Q: The target is a DUF3861 domain-containing protein from Acidobacteriaceae, possibly a single domain of it: MYQYRITLEGLGALEGSTAVFETENHDDLFVVLGRMAGRLGLSEEETKSFGVGLKLFGEPILKHKDNALLQTMKPAFLEFMKTMKEQIIAQEKAAQEAEAAK

The starting binder is this nanobody: QVQLVESGGGLVQAGGSLRLSCAASGSLANYYAMGWYRQAPGKQRELVAAIYKDFPPAYADSVKGRFTLSRDNAKNTVYLQMNSLKPEDTAVYYCNVNYGGEYWGQGTQVTVSS

Modelled complex:
């Protein structure tokens, strides 16, 4: 288990406001973000936001079997994760083939 | 398929230094993370240090200031410079590379005598 401290810091009109919490994940999120980069049609900043958000969103859905609201999302979440992973793997394979051709 | 060749482990007196090397077959241009984990007898494997493609390196608190992770891209090699070694650093050290799949070296023993 890897441990993280998440800080939400307000900017502009929200300057001075923060929220801080700690979370755990089986994945090294810095690796996860690296694998997503350039492979989802998102900007660099959007990739960080999406990737961290996805991992934080998914954990309670997978863990809380008895939470009826979260379980309504679980089938769609699992199908999304499968589709996303397949896309990432296909692009990794293409990149590896391009590198080997040099 | 990535092959990892580790070297540099051994026996050293407390206060001494060692430099671990992990040479990867193939290009490191597409790696997401490279680094070292260690496992002492009766303990869980722990991250020692990692270099990420897109983020600053990470170090375990117990080794900050004493260990330095570096990379030589021309040789496809990552190094762990271990200074001011303590008996608590005694462990098997494993090279780890994440390249899409995760690859592990066979481990190298580091023993620090008091």
């Amino acid at each position: 288990m890897y441990q993280y401290r998440i800080t939400l810091e307000g900017l502009g009109a929200l300057e001075g406001s923060t929220a801080v919490f700690e979370t755990e994940n089986h994945d090294d999120l810095f690796v996860v973000l690296g694998r997503m980069a350039g492979r989802l049609g998102l900007s660099e900043e959007e990739t960080k936001s999406f990737g961290v958000g996805l991992k934080l969103f998914g954990e309670p859905i997978l863990k809380h079997k008895d939470n009826a609201l979260l379980q309504t999302m679980k089938p769609a979440f699992l199908e999304f994760m499968k589709t996303m992973k397949e896309q990432i793997i296909a692009q990794e394979k293409a990149a590896q083939e391009a590198e080997a051709a040099k | 398929q990535v092959q990892l060749v580790e070297s540099g482990g051994g026996l050293v007196q407390a206060g001494g230094s060692l430099r671990l090397s992990c040479a990867a077959s193939g290009s490191l241009a597409n790696y997401y993370a490279m680094g070292w984990y260690r496992q002492a007898p009766g303990k869980q494997r722990e991250l020692v240090a990692a270099i990420y493609k897109d983020f600053p390196p990470a170090y375990a608190d117990s080794v900050k200031g004493r260990f330095t992770l570096s990379r030589d891209n021309a040789k496809n090699t990552v190094y762990l410079q271990m200074n001011s070694l303590k008996p608590e650093d005694t462990a098997v050290y494993y090279c780890n590379v994440n390249y899409g799949g995760e690859y592990w070296g066979q481990g190298t023993q580091v023993t620090v005598s008091s």

Where do they meet?

A: Mainly on the target's helices, around Phe30 to Arg35 and Glu92 to Glu99, and on nearby loop residues such as Asp28 and Arg39. The nanobody uses all three CDR loops, plus framework Tyr37, which hydrogen-bonds to target Tyr2. Numbering is sequential along each chain, not by an antibody scheme. Every structure and binding outcome here is computed rather than measured.

Q: Binder Asp54, in CDR2, only grazes target Gly34 and Ala37. Is predicted binding worse or better with aspartate 54 to tyrosine?

A: Better, and this mutant becomes the baseline, the best design so far, on which new mutations are made. Tyr54 packs against both residues. Their small size leaves a shallow surface that probably suits a flat ring better than a short, charged side chain.

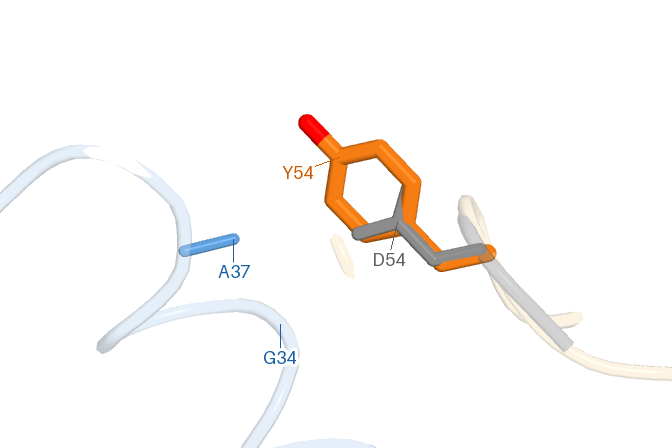
Aspartate 54 to tyrosine beside target Gly34 and Ala37, with the old side chain gray, the new one orange and target residues blue. These views use one predicted model apiece and draw its polar contacts as dashes; some don't hold up in repeat predictions, and the text doesn't count them.

Q: Binder Ala58, in CDR2, has no steady target contact. Tell me if alanine 58 to threonine compromises binding.

A: Yes, predicted binding is badly compromised, so alanine stays. Thr58 makes no steady contact either, while binder Phe55 picks up target Lys48. These contacts don't explain the loss.

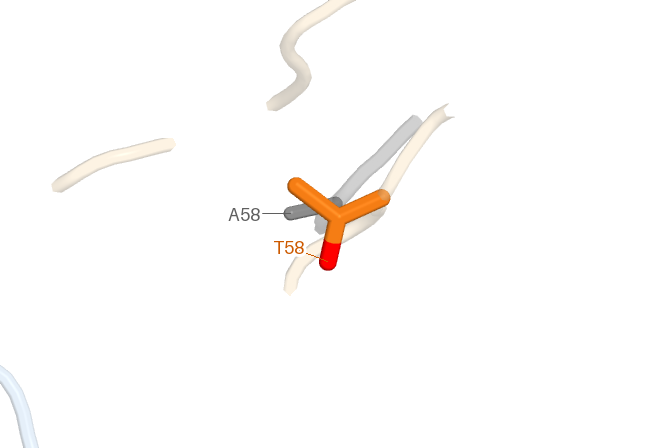
Alanine 58 to threonine, with no target residue close enough to draw.

Q: Binder Tyr32, in CDR1, rests against target Gly34, Arg35 and Glu92 and hydrogen-bonds to Arg39 and Glu92. How does binding shift, if at all, with tyrosine 32 to tryptophan?

A: It is predicted to shift far downward, and tyrosine stays. The mutant cannot be placed on the target with confidence. The larger double ring may not fit the space.

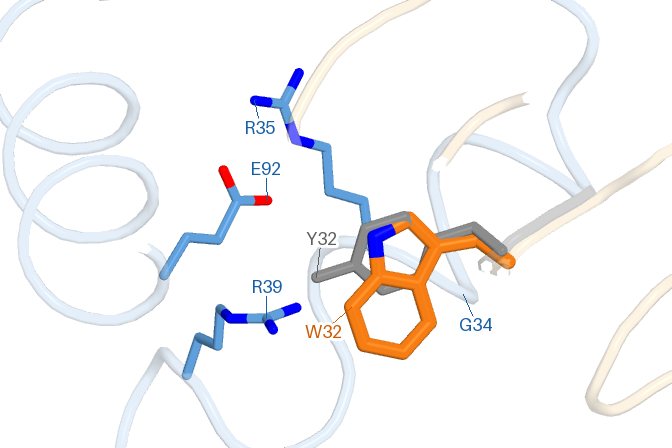
Tyrosine 32 to tryptophan, with target Gly34, Arg35, Arg39 and Glu92.

Q: Binder Tyr52, in CDR2, lies against target Asp28, Phe30 and Val31 and hydrogen-bonds to Asp28. Any binding penalty from tyrosine 52 to leucine?

A: Yes, a large predicted penalty, so the mutation is dropped. No reliable bound arrangement emerges. Leucine is hydrophobic but has neither the ring nor the hydroxyl, and this partly oily, partly charged patch may need both.

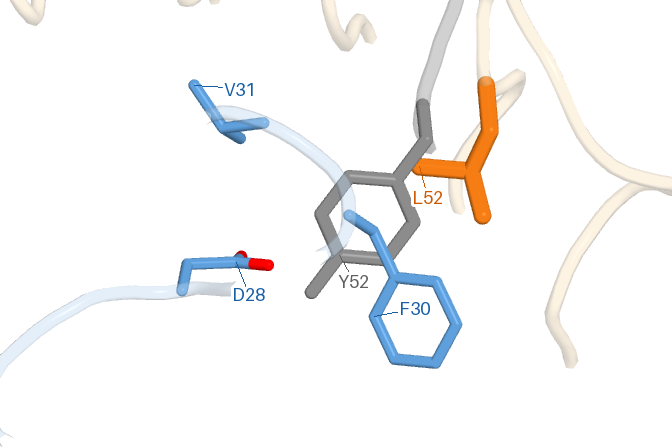
Tyrosine 52 to leucine, with target Asp28, Phe30 and Val31.

Q: Binder Phe55, also in CDR2, sits against target Phe30 and Leu33. Is binding worse or better with phenylalanine 55 to aspartate?

A: Far worse in the prediction, and phenylalanine stays. The mutant's position on the target is uncertain. Removing the ring probably forfeits hydrophobic packing, and a carboxylate is costly to bury against such nonpolar neighbors.

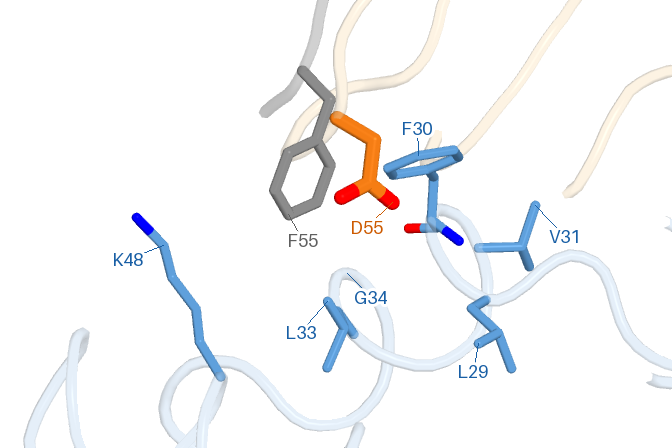
Phenylalanine 55 to aspartate, overlaid on the baseline's pose, with target residues including Phe30, Leu33 and Lys48.

Q: Tell me if tyrosine 32 to phenylalanine compromises binding, given the binder tyrosine's packing and its hydrogen bonds to target Arg39 and Glu92.

A: Yes, predicted binding falls sharply, so tyrosine remains. Phe32 still touches Gly34, Arg35 and Glu92, but both hydrogen bonds are gone. A ring held among these charged residues may be unfavorable without its hydroxyl, though differently shaped side chains need not behave alike.

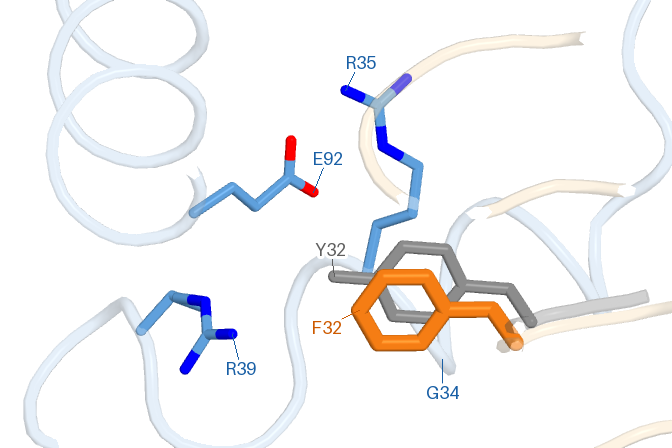
Tyrosine 32 to phenylalanine, with target Gly34, Arg35, Arg39 and Glu92.

Q: Binder Tyr54 covers target Gly34 and Ala37. Can you tell me how binding shifts with tyrosine 54 to glycine?

A: Steeply downward, by prediction, and Tyr54 is kept. The mutant finds no dependable placement. Glycine leaves nothing to cover that surface and may also loosen CDR2, which carries Tyr52 and Phe55.

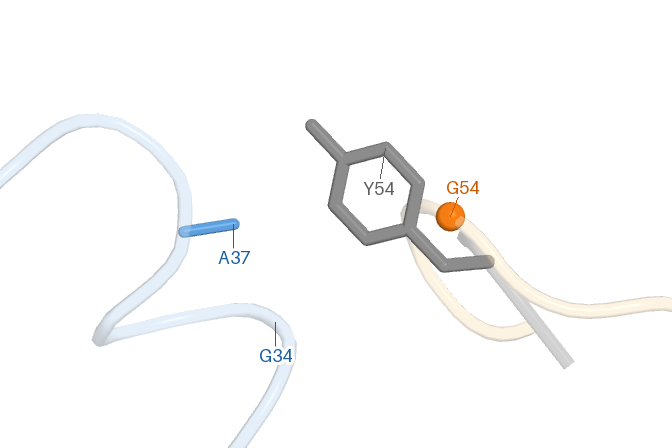
Tyrosine 54 to glycine, with target Gly34 and Ala37.

Q: Binder Gly101, in CDR3, makes no lasting contact with the target. Any binding penalty from glycine 101 to leucine?

A: None; it's a predicted bonus, and Leu101 joins Tyr54 in the baseline. The leucine has no steady contact itself. Elsewhere, binder Ala29 gains packing against target Glu99, while binder Asn98 eases away from target Val31. The benefit may be indirect, through a stiffer loop or a small change in how the nanobody sits.

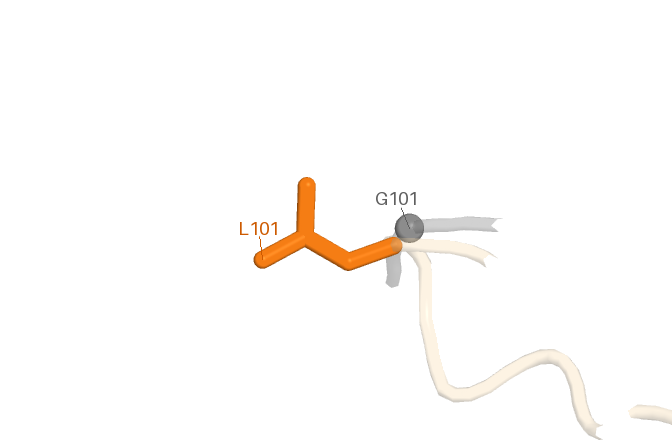
Glycine 101 to leucine, with no target residue near enough to show.

Q: Its neighbor Gly100 just brushes target Arg35 and Glu92. Is binding worse or better with glycine 100 to leucine?

A: It is predicted to be much worse, so glycine stays. Leu100 packs against Glu92, and binder Asn98 returns to Val31, but binder Ala29 loses Glu99. A side chain here may push the nanobody out of its favored position.

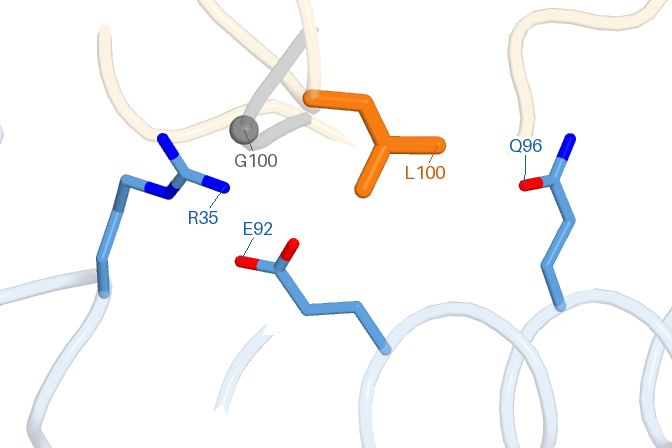
Glycine 100 to leucine, with target Arg35, Glu92 and Gln96.

Q: Binder Tyr32 still touches target Gly34, Arg35 and Glu92, with hydrogen bonds to Arg39 and Glu92. Tell me if tyrosine 32 to isoleucine compromises binding.

A: No, predicted binding is about the same, and with no gain the baseline keeps tyrosine. Ile32 packs against Val31, Gly34 and Arg35 with neither hydrogen bond, so those bonds are not indispensable. Unlike phenylalanine, it trades Glu92 for nonpolar Val31, which may compensate.

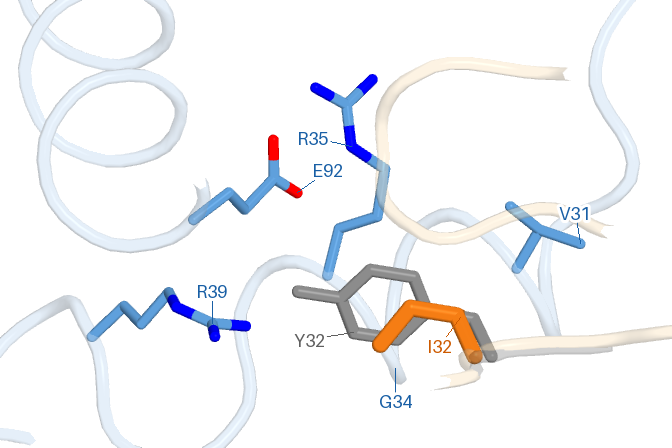
Tyrosine 32 to isoleucine, with target Val31, Gly34, Arg35, Arg39 and Glu92.

Q: Binder Asn98, in CDR3, now only skims target Val31. How does binding shift, if at all, with asparagine 98 to lysine?

A: The prediction shifts far downward, and asparagine stays. Lys98 does pack against Val31, but valine offers its charge no partner, which may outweigh the added contact.

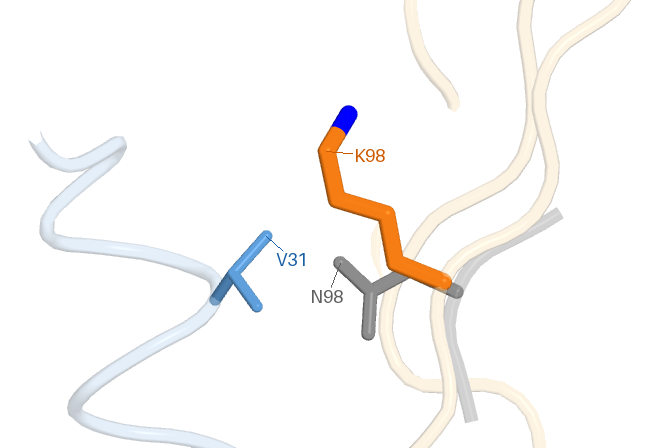
Asparagine 98 to lysine, with target Val31.

Q: Binder Tyr52 has its hydrogen bond to target Asp28 and its packing against Asp28, Phe30 and Val31. Any penalty from tyrosine 52 to threonine?

A: Yes, a heavy predicted penalty, so Tyr52 remains. No trustworthy complex emerges. Threonine has a hydroxyl, but is probably too short to reach Asp28 or cover the patch as tyrosine does.

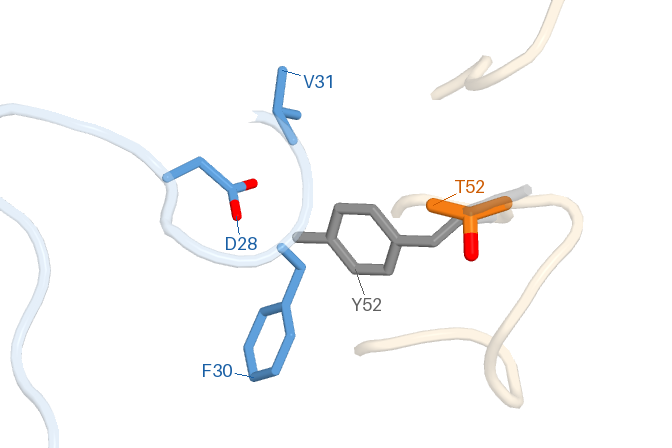
Tyrosine 52 to threonine, overlaid on the baseline's pose, with target Asp28, Phe30 and Val31.

Q: Is binding worse or better with phenylalanine 55 to leucine, where the binder's ring meets target Phe30 and Leu33?

A: Far worse, as modelled, and the mutation is discarded. Where this mutant sits is unresolved. Since leucine fares poorly along with aspartate, being nonpolar seems insufficient; the ring's size and flat face probably matter.

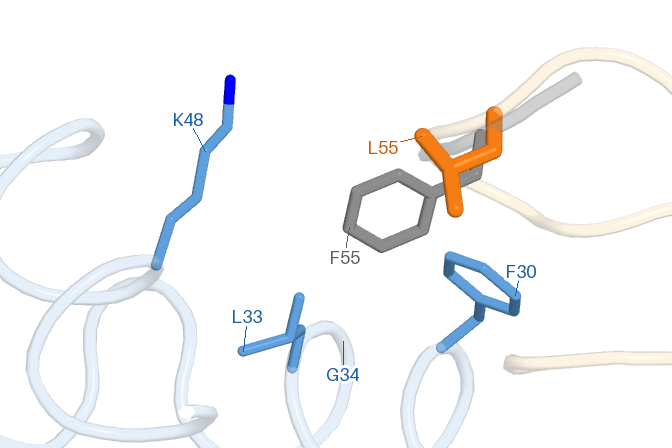
Phenylalanine 55 to leucine, with target Phe30, Leu33, Gly34 and Lys48.

Q: Binder Gly100 lies at the fringe of target Arg35 and Glu92. Tell me if glycine 100 to lysine compromises binding.

A: Yes, severely in the prediction, so glycine stays. Lys100 touches Glu92 and hydrogen-bonds to target Gln96. As with leucine, binder Asn98 regains Val31 and Ala29 loses Glu99. Two such different side chains giving the same result suggest a need for glycine's small size or backbone freedom.

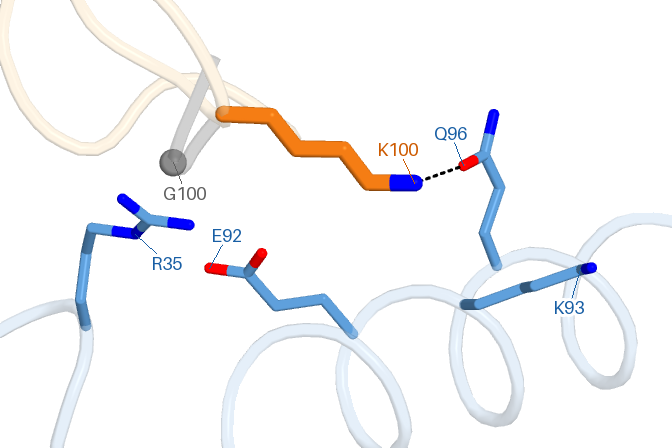
Glycine 100 to lysine, with target Arg35, Glu92, Lys93 and Gln96.

Q: Binder Tyr99, in CDR3, makes only light contact with target Glu92 and Gln96. Can you tell me how binding shifts with tyrosine 99 to methionine?

A: It is predicted to shift upward, and Met99 enters the baseline. It touches the same two residues just as lightly, so the contacts don't account for the gain. A slimmer, flexible side chain may simply be easier to accommodate.

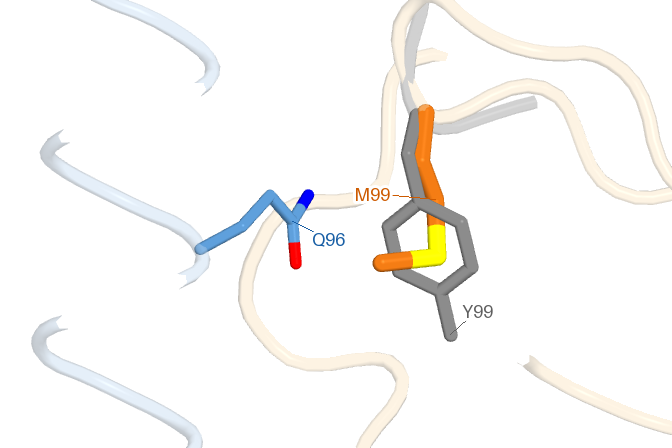
Tyrosine 99 to methionine, with target Gln96.

Q: Binder Tyr31, in CDR1, has no consistent target contact. Any binding penalty from tyrosine 31 to phenylalanine?

A: None predicted, and no real bonus either, so tyrosine stays. Phe31 also makes no steady contact, which suggests the hydroxyl does little for this interface.

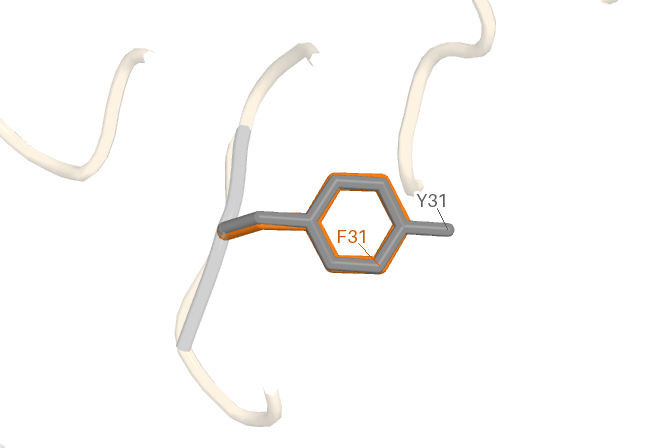
Tyrosine 31 to phenylalanine, with no target residue close enough to draw.

Q: Which design is best overall?

A: The one combining aspartate 54 to tyrosine, glycine 101 to leucine and tyrosine 99 to methionine: QVQLVESGGGLVQAGGSLRLSCAASGSLANYYAMGWYRQAPGKQRELVAAIYKYFPPAYADSVKGRFTLSRDNAKNTVYLQMNSLKPEDTAVYYCNVNMGLEYWGQGTQVTVSS

Its predicted binding is far better than the start's, and its interface is modelled with confidence.

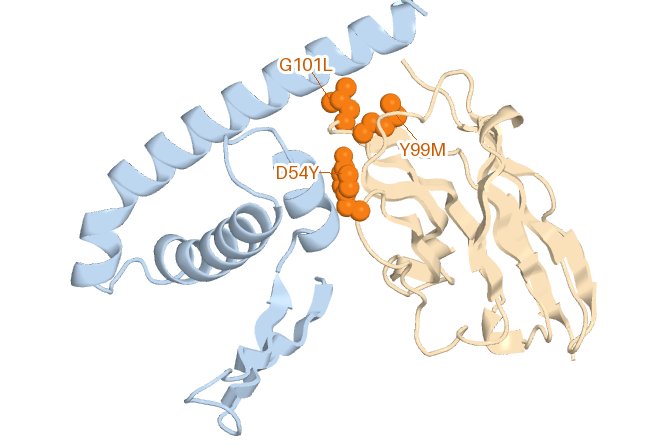
The whole final complex, with the target pale blue, the binder pale orange and side chains that differ from the start as orange spheres.

Q: What does this target want from a binder?

A: The predictions favor aromatic CDR2 side chains over the target's Asp28 to Gly34 stretch: Tyr52 bonding to Asp28 and covering Phe30 and Val31, Phe55 against Phe30 and Leu33, and Tyr54 over Gly34. The smaller residues tried at these positions all fare worse.

At binder position 32, they favor tyrosine bonded to target Arg39 and Glu92, or isoleucine leaning toward Val31, and disfavor phenylalanine and tryptophan. Binder Ser27 and Ala29 also meet target Glu99, binder Asn30 meets Ala95, and binder Tyr37 meets Tyr2, though no mutant tests these.

In CDR3, they favor methionine at 99, glycine at 100 and leucine at 101, and argue against lysine at 98 or bulk at 100, even when these add contacts. Positions without steady contact deserve care too: phenylalanine at 31 is predicted to be harmless, but threonine at 58 is one to avoid.